Interviewer: What surface does the binder cover on this phosphonoacetaldehyde reductase?

Designer: A largely helical patch, with aliphatic and aromatic side chains in the middle, and polar groups and exposed backbone around the rim. The binder lays its third helix across it, with its first helix alongside. Every structure and outcome here is computed, with no binding measurements behind it.

Interviewer: The target sequence is MKVSYLAGQAINITATTAPHAMSYKLTSLTGIAHGHAVSVTLPYVYKYMLEIAKKSEDKELKQTFVNLAKIFETSETKLFEVILNIFNEFELEKPTVTEDQLIELINDVNEERLQNNPVLLDKEAIEEIYRSALIVKK

The binder starts as MTKEQKEEFIERLKELIKRAQKGEIISDEEIEEVRSMLEEARKSALMMYFLMAPLVEHLEELNEKNKNQ

Backbone model:
């Protein structure tokens, strides 16, 4: 039956919007260009979502990441490393922010931009992703 | 997109971004080449499009910065 595949395609599309939602204030605070900001956050958004999917009993969510891994001709267990290695080859410099700026970033993320994300990205998730993607100095 | 096309897209974009990071101005023809690859991904490999689009944008931003120095 193709119905779950089509739903999985829609989930895949919305799963890529979280890096964009998280990029706008980062560009404003650091001066890096928008494509740079999206590119440094994207692997860690996917890492977070993949970890949640591994623990989830939601079979459709798990299948989404199986399908994504097939696009990269790898397994779910290797998917983050493959994505990260691709992005690391571009030598994208991690932006530096202060703890106060990190708080601004977390609070600026627009919940409407995230409402269709297949994994809940609450404030704790957003903080974890930013701390992985950025250099946070005191 | 075929496997070969996906690999070519990634490798070409890596090459162009590395050149732009070193300050090289990337030609309009080379930019249009990767934009064409991105458009093909949009039509037939949507997840590839969403992963690569920010990197193409990064290339274009680097290139504009290099042109203005």
């Amino acid at each position: 039956m193709k119905v779950s595949y089509l739903a999985g395609q829609a989930i895949n599309i919305t799963a890529t919007t979280a890096p964009h939602a998280m990029s706008y204030k980062l560009t404003s605070l650091t001066g890096i260009a928008h494509g740079h900001a999206v590119s440094v956050t994207l692997p860690y958004v996917y890492k977070y979502m993949l970890e949640i999917a591994k623990k989830s009993e939601d079979k459709e969510l798990k299948q989404t990441f199986v399908n994504l891994a097939k696009i990269f001709e790898t397994s779910e267990t290797k998917l983050f490393e493959v994505i990260l290695n691709i992005f690391n080859e571009f030598e994208l410099e991690k932006p530096t922010v202060t703890e106060d700026q990190l708080i601004e970033l977390i609070n600026d993320v627009n919940e409407e931009r995230l409402q269709n994300n297949p994994v809940l990205l609450d404030k704790e998730a957003i903080e974890e992703i930013y701390r992985s993607a950025l250099i946070v100095k005191k | 997109m075929t496997k070969e096309q996906k690999e070519e897209f990634i490798e070409r974009l890596k090459e162009l971004i590395k050149r732009a990071q070193k300050g090289e101005i990337i030609s309009d023809e080379e930019i249009e080449e990767v934009r064409s690859m991105l458009e093909e991904a949009r039509k037939s490999a949507l997840m590839m499009y969403f992963l690569m689009a920010p990197l193409v944008e990064h290339l274009e931003e680097l290139n504009e910065k290099n042109k203005n120095q």

What does Leu51Arg+Glu57Val do to the binder?

Designer: The modelled interaction gets much weaker, and no reliable pose emerges. In the parent sequence, Leu51 sits against target Leu42, Tyr46 and Phe72, while Glu57 rests on target Gly35. Burying a charged arginine in that hydrophobic pocket is the likely problem, though the two mutations can't be separated.

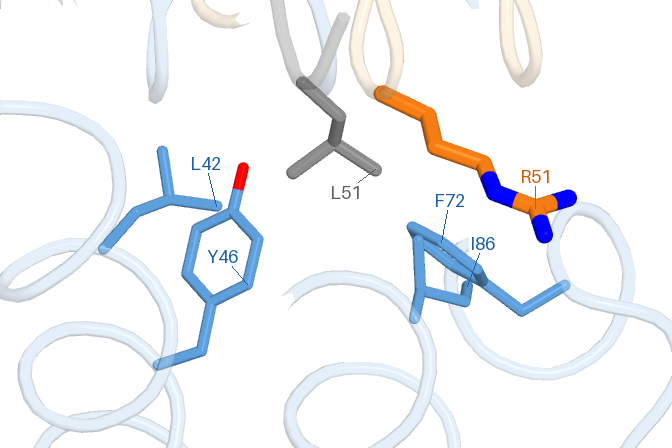
Leu51Arg near target Leu42, Tyr46 and Phe72, with the old side chain gray, the new one orange and target residues blue. Only one of the repeated predictions is pictured each time, with dashes for its possible hydrogen bonds; a bond that most other predictions lack is treated as absent in the text.

Interviewer: And Gln21Trp, in the first helix?

Designer: The modelled interaction holds steady. Glutamine hydrogen-bonds to the backbone of target Phe90 and Glu91, whereas tryptophan only grazes Glu91. Those rim bonds seem dispensable.

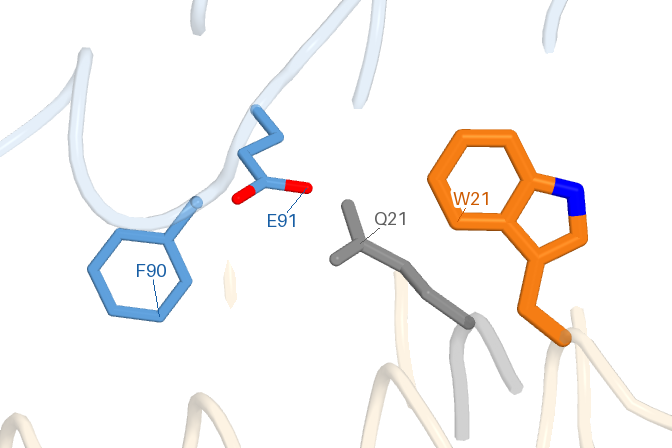
Gln21Trp beside target Phe90 and Glu91.

Interviewer: What about reversing a charge with Lys3Glu?

Designer: Predicted strength is about the same. A salt bridge to target Glu73 gives way to neighbouring negative charges, and the pose shifts. That ion pair at the binder's tip probably contributes little.

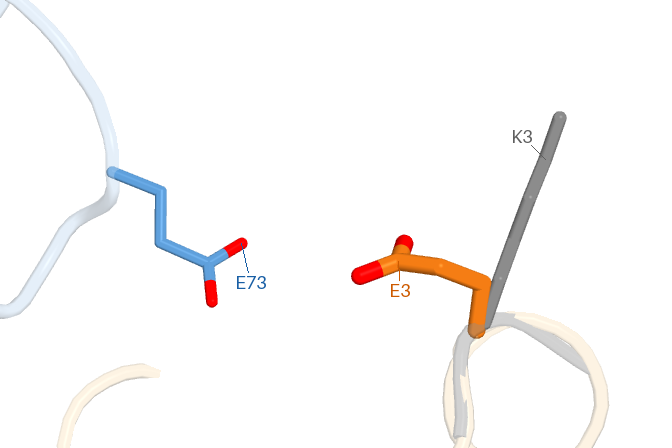
Lys3Glu near target Glu73, with the old binder laid onto the new pose.

Interviewer: How does Met47Ile fare?

Designer: It leaves the modelled interaction essentially unchanged. Methionine, in the third helix, touches target Asn12, Leu68 and Ile71. Isoleucine keeps the latter two and trades Asn12 for Ile11 and Phe72, apparently an even exchange.

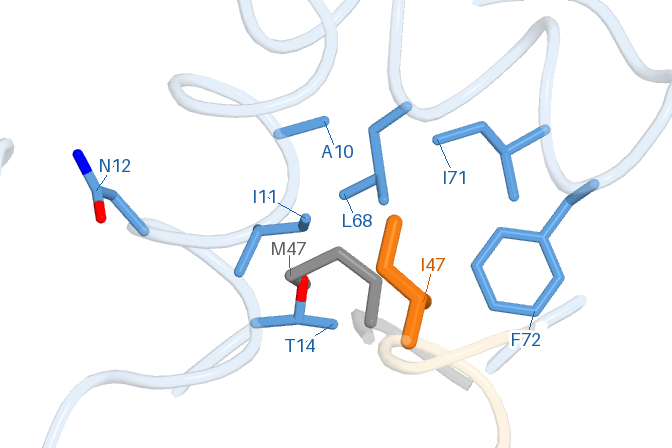
Met47Ile among target Ile11, Asn12, Leu68, Ile71 and Phe72.

Interviewer: And Lys18Ala?

Designer: There is no real change in the modelled interaction. This first-helix lysine only brushes target Glu89, and alanine makes no lasting contact, so there seems little to lose.

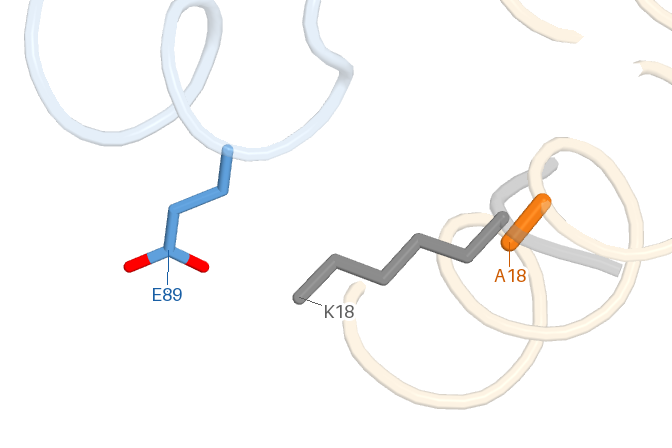
Lys18Ala near target Glu89.

Interviewer: What happens with Leu55Phe?

Designer: The modelled interaction gets weaker, with no dependable pose. Leu55, midway along the third helix, nestles against target Phe87 and Phe90. A rigid ring may be too bulky there.

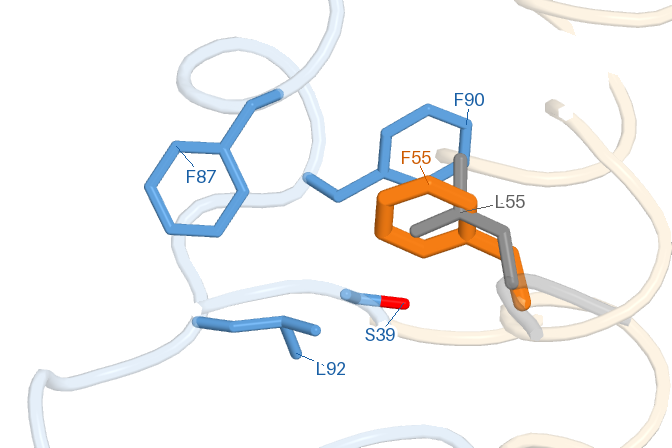
Leu55Phe by target Ser39, Phe87, Phe90 and Leu92.

Interviewer: And Leu55Thr?

Designer: The modelled interaction becomes far weaker, again without a trustworthy pose. Threonine is shorter than leucine and brings a hydroxyl, so it probably underfills the site while putting a polar group against the target's aromatic rings.

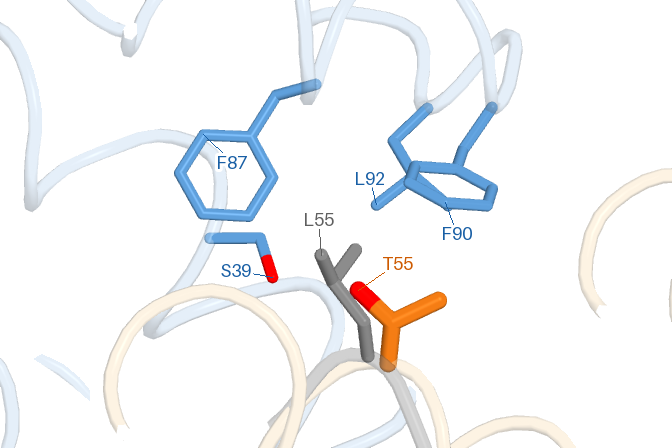
Leu55Thr by target Ser39, Phe87, Phe90 and Leu92.

Interviewer: What does Gln21His do?

Designer: Predicted strength stays level. Histidine lightly touches target Phe90 and Glu91 without glutamine's hydrogen bonds. As with tryptophan, the position looks tolerant.

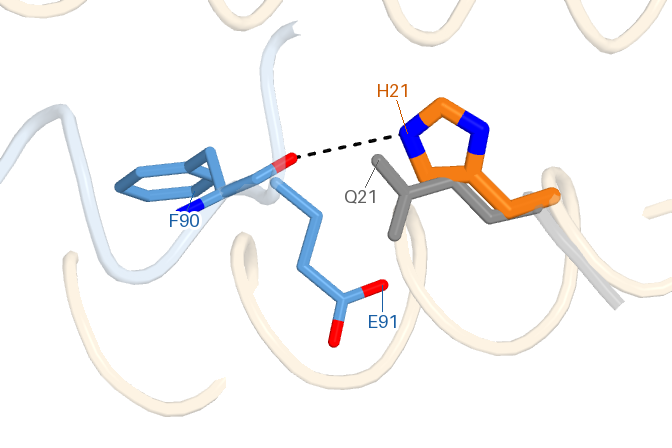
Gln21His beside target Phe90 and Glu91.

Interviewer: How about Leu55Val?

Designer: That weakens the modelled interaction. Valine still reaches target Phe87 and Phe90, but presumably fills the space less well, and binder Gln21 loses its hydrogen bonds. Together, the variants at position 55 suggest that leucine's size and shape matter along with its hydrophobicity.

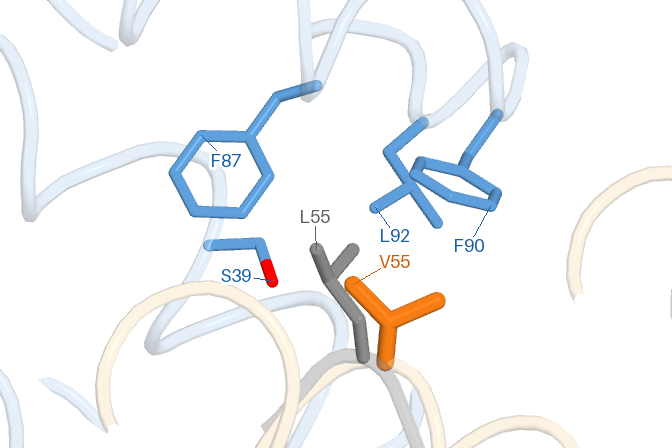
Leu55Val by target Ser39, Phe87, Phe90 and Leu92.

Interviewer: And the pair Lys18His+Glu57Ser?

Designer: The modelled interaction is about as strong as before. Histidine gains a hydrogen bond to the backbone of target Glu89, while serine nearly lets go of target Gly35. Binder Gln21 and Glu61 also lose some hydrogen bonding. These changes could cancel or all be minor, and the starting design remains the parent sequence.

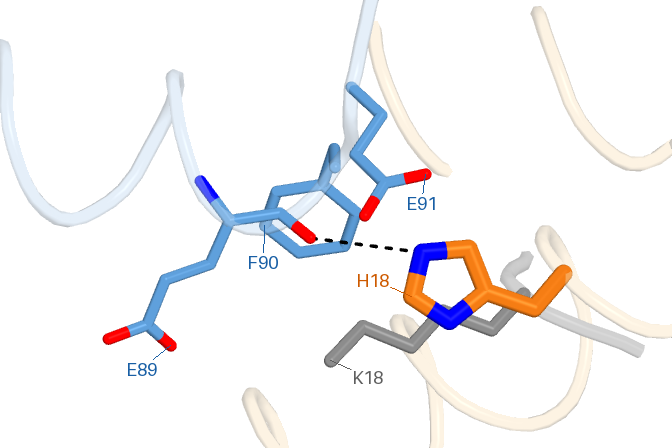
Lys18His near target Glu89, Phe90 and Glu91.

Interviewer: What comes of Met47Glu?

Designer: The modelled interaction gets much stronger, and this variant becomes the parent sequence. Glutamate lies against target Ile71 and Phe72, giving up methionine's contacts with Asn12 and Leu68, while binder Leu51 gains target Phe87. No new hydrogen bond or salt bridge appears, so the contacts don't explain a gain this large.

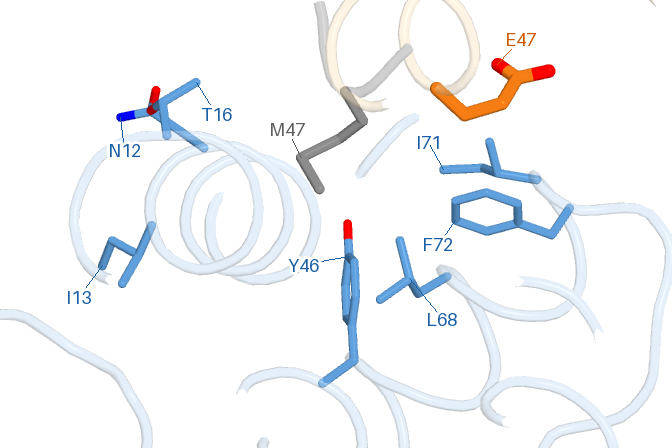
Met47Glu near target Asn12, Leu68, Ile71 and Phe72.

Interviewer: What about Met52Asn?

Designer: A much weaker modelled interaction results, with no convincing pose. Met52, in the third helix, only skims target Ile86 and Phe90, which hardly accounts for that. Asparagine is polar and a poor helix former, so it may unsettle the helix or the hydrophobic packing around it.

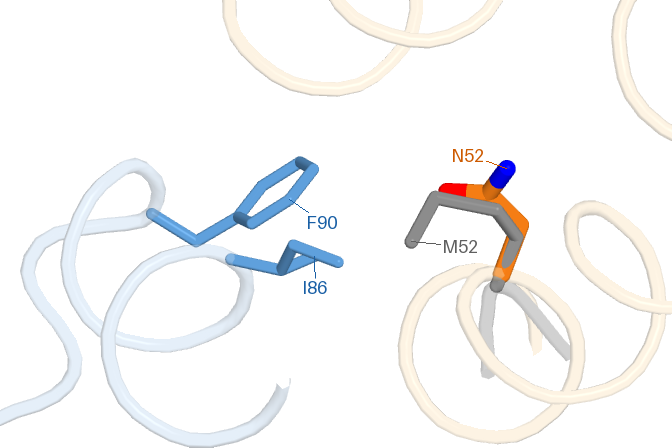
Met52Asn near target Ile86 and Phe90.

Interviewer: And Glu61Arg?

Designer: The modelled interaction weakens sharply. Glu61, late in the third helix, hydrogen-bonds to the backbone of target His34 and Gly35. Arginine keeps only a contact with target Ala33. A carboxylate suits the exposed NH groups at the start of a helix, and arginine, being a donor itself, probably can't take over that job.

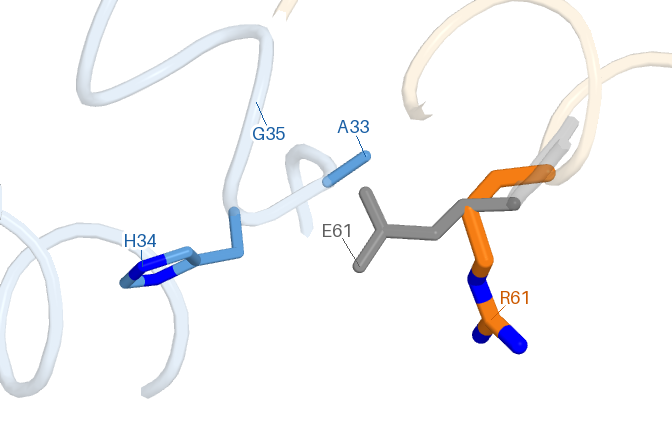
Glu61Arg by target Ala33, His34 and Gly35.

Interviewer: How does Lys6Arg+Leu46Ile turn out?

Designer: The modelled interaction gets stronger, and both mutations enter the parent sequence. Neither original residue has a steady target contact. Arg6, from the first helix, now lies against target Ile71 and Phe72 and hydrogen-bonds to the Ile71 backbone, while Ile46, in the third helix, just brushes target Asn12. Binder Glu47 moves off Ile71 and Phe72 to hydrogen-bond with target Asn67. Arginine looks the likelier contributor, but this variant alone can't establish that.

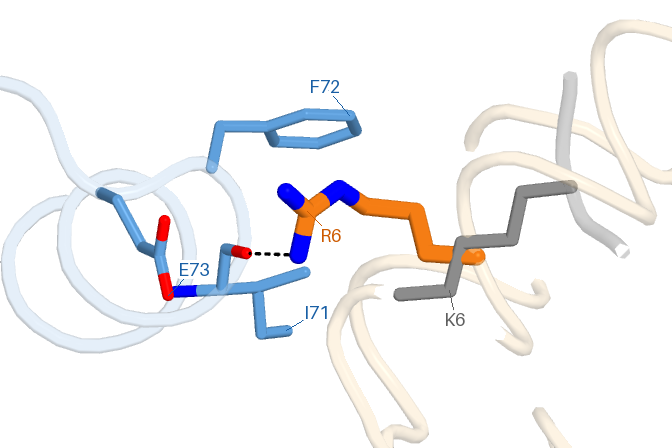
Lys6Arg by target Ile71, Phe72 and Glu73.

Interviewer: What about Glu47Met+Glu57Gln?

Designer: Here the modelled interaction is weaker. Methionine touches target Leu68 and Ile71 but lacks glutamate's hydrogen bond to Asn67. Gln57 stays on target Gly35 but loses the bond Glu57 makes to target His20 in this parent sequence. The result fits the earlier preference for glutamate at 47, though either mutation could contribute.

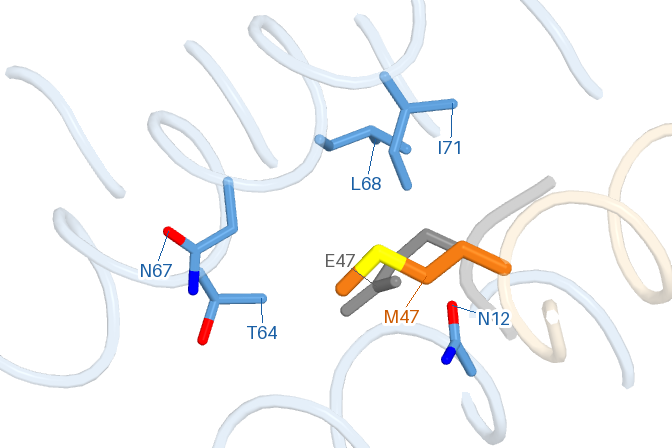
Glu47Met near target Thr64, Asn67, Leu68 and Ile71.

Interviewer: And Leu51Ile?

Designer: It makes the modelled interaction weaker. Leucine now touches target Leu42, Tyr46, Phe72, Ile83 and Phe87. Isoleucine keeps most of these but swaps Leu42 for Leu68. The two are the same size, so branching closer to the backbone probably fits this pocket less well.

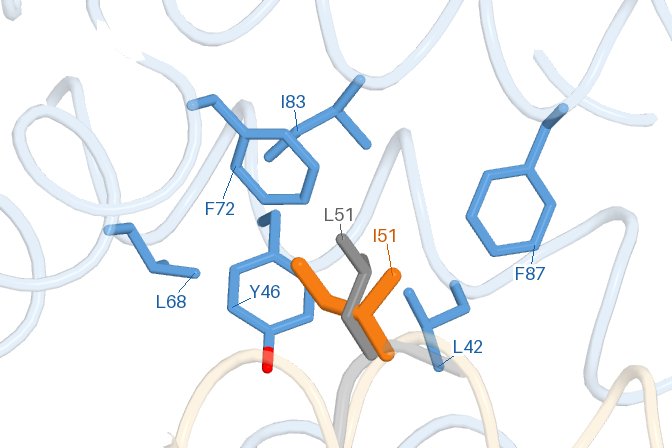
Leu51Ile among target Leu42, Tyr46, Leu68, Phe72, Ile83 and Phe87.

Interviewer: What does Met48Phe do?

Designer: The modelled interaction strengthens, and the mutation joins the parent sequence. Both side chains reach from the third helix to target Ile71 and Phe72, but a flat, rigid ring may cover them more snugly. Elsewhere, binder Leu55 gains contact with target Ser39, and binder Gln21 and Glu61 add hydrogen bonds to the backbone of target Glu91 and His36, respectively.

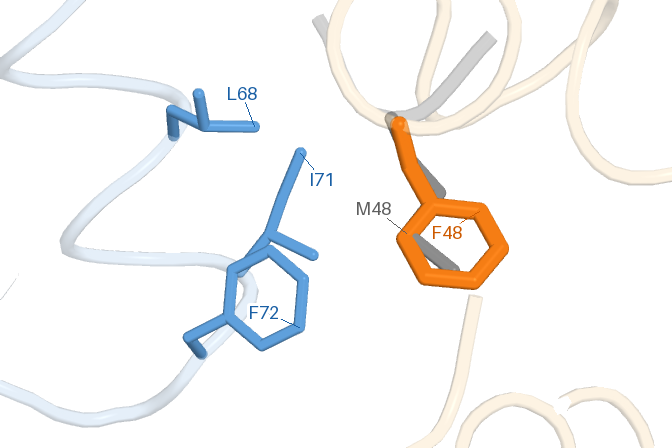
Met48Phe by target Leu68, Ile71 and Phe72.

Interviewer: And Arg6Lys?

Designer: The modelled interaction gets weaker. Lysine still touches target Ile71, but loses the backbone hydrogen bond and the contact with Phe72. Since the charge is unchanged, arginine's reach and broad guanidinium group probably matter. This isolates a benefit from Arg6, which stays.

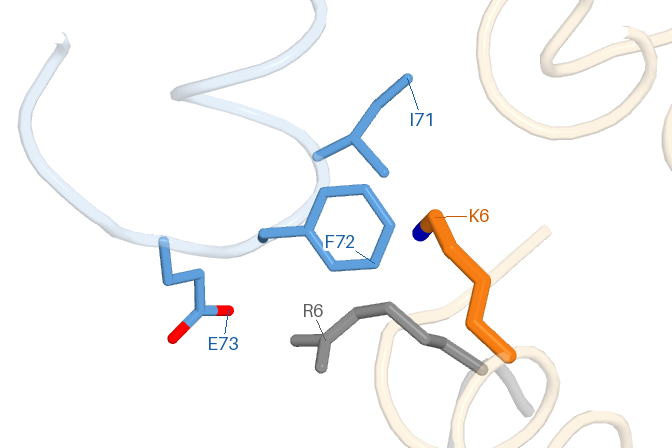
Arg6Lys by target Ile71, Phe72 and Glu73.

Interviewer: Which design comes out best overall?

Designer: The one carrying Lys6Arg+Leu46Ile+Met47Glu+Met48Phe. Its modelled interaction is much stronger than the starting design's, and its interface is predicted with confidence.

Its sequence is MTKEQREEFIERLKELIKRAQKGEIISDEEIEEVRSMLEEARKSAIEFYFLMAPLVEHLEELNEKNKNQ

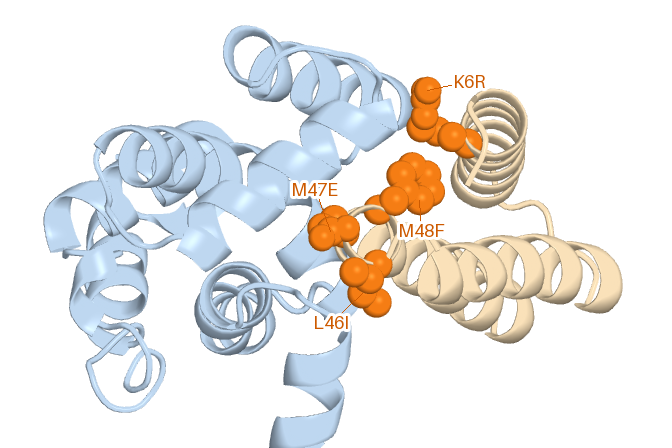
The final complex, with the target pale blue, the binder pale orange and side chains that differ from the start as orange spheres.

Interviewer: So what does this target want from a binder?

Designer: The predictions favor a closely fitted hydrophobic centre: binder Leu51 in the pocket lined by target Leu42, Tyr46 and Phe72, Leu55 against target Phe87 and Phe90, and Phe48 over target Ile71 and Phe72. Around it, they favor binder Arg6 at the target's Ile71 backbone, Glu47 near target Asn67, and Glu61 at the backbone of target His34 through His36.

Binder positions 3, 18 and 21 look tolerant, and the value of Ile46 is unresolved. The predictions argue against reshaping either central leucine, making them polar, replacing Met52 with asparagine, shortening Arg6 to lysine, or reversing the charge at Glu61.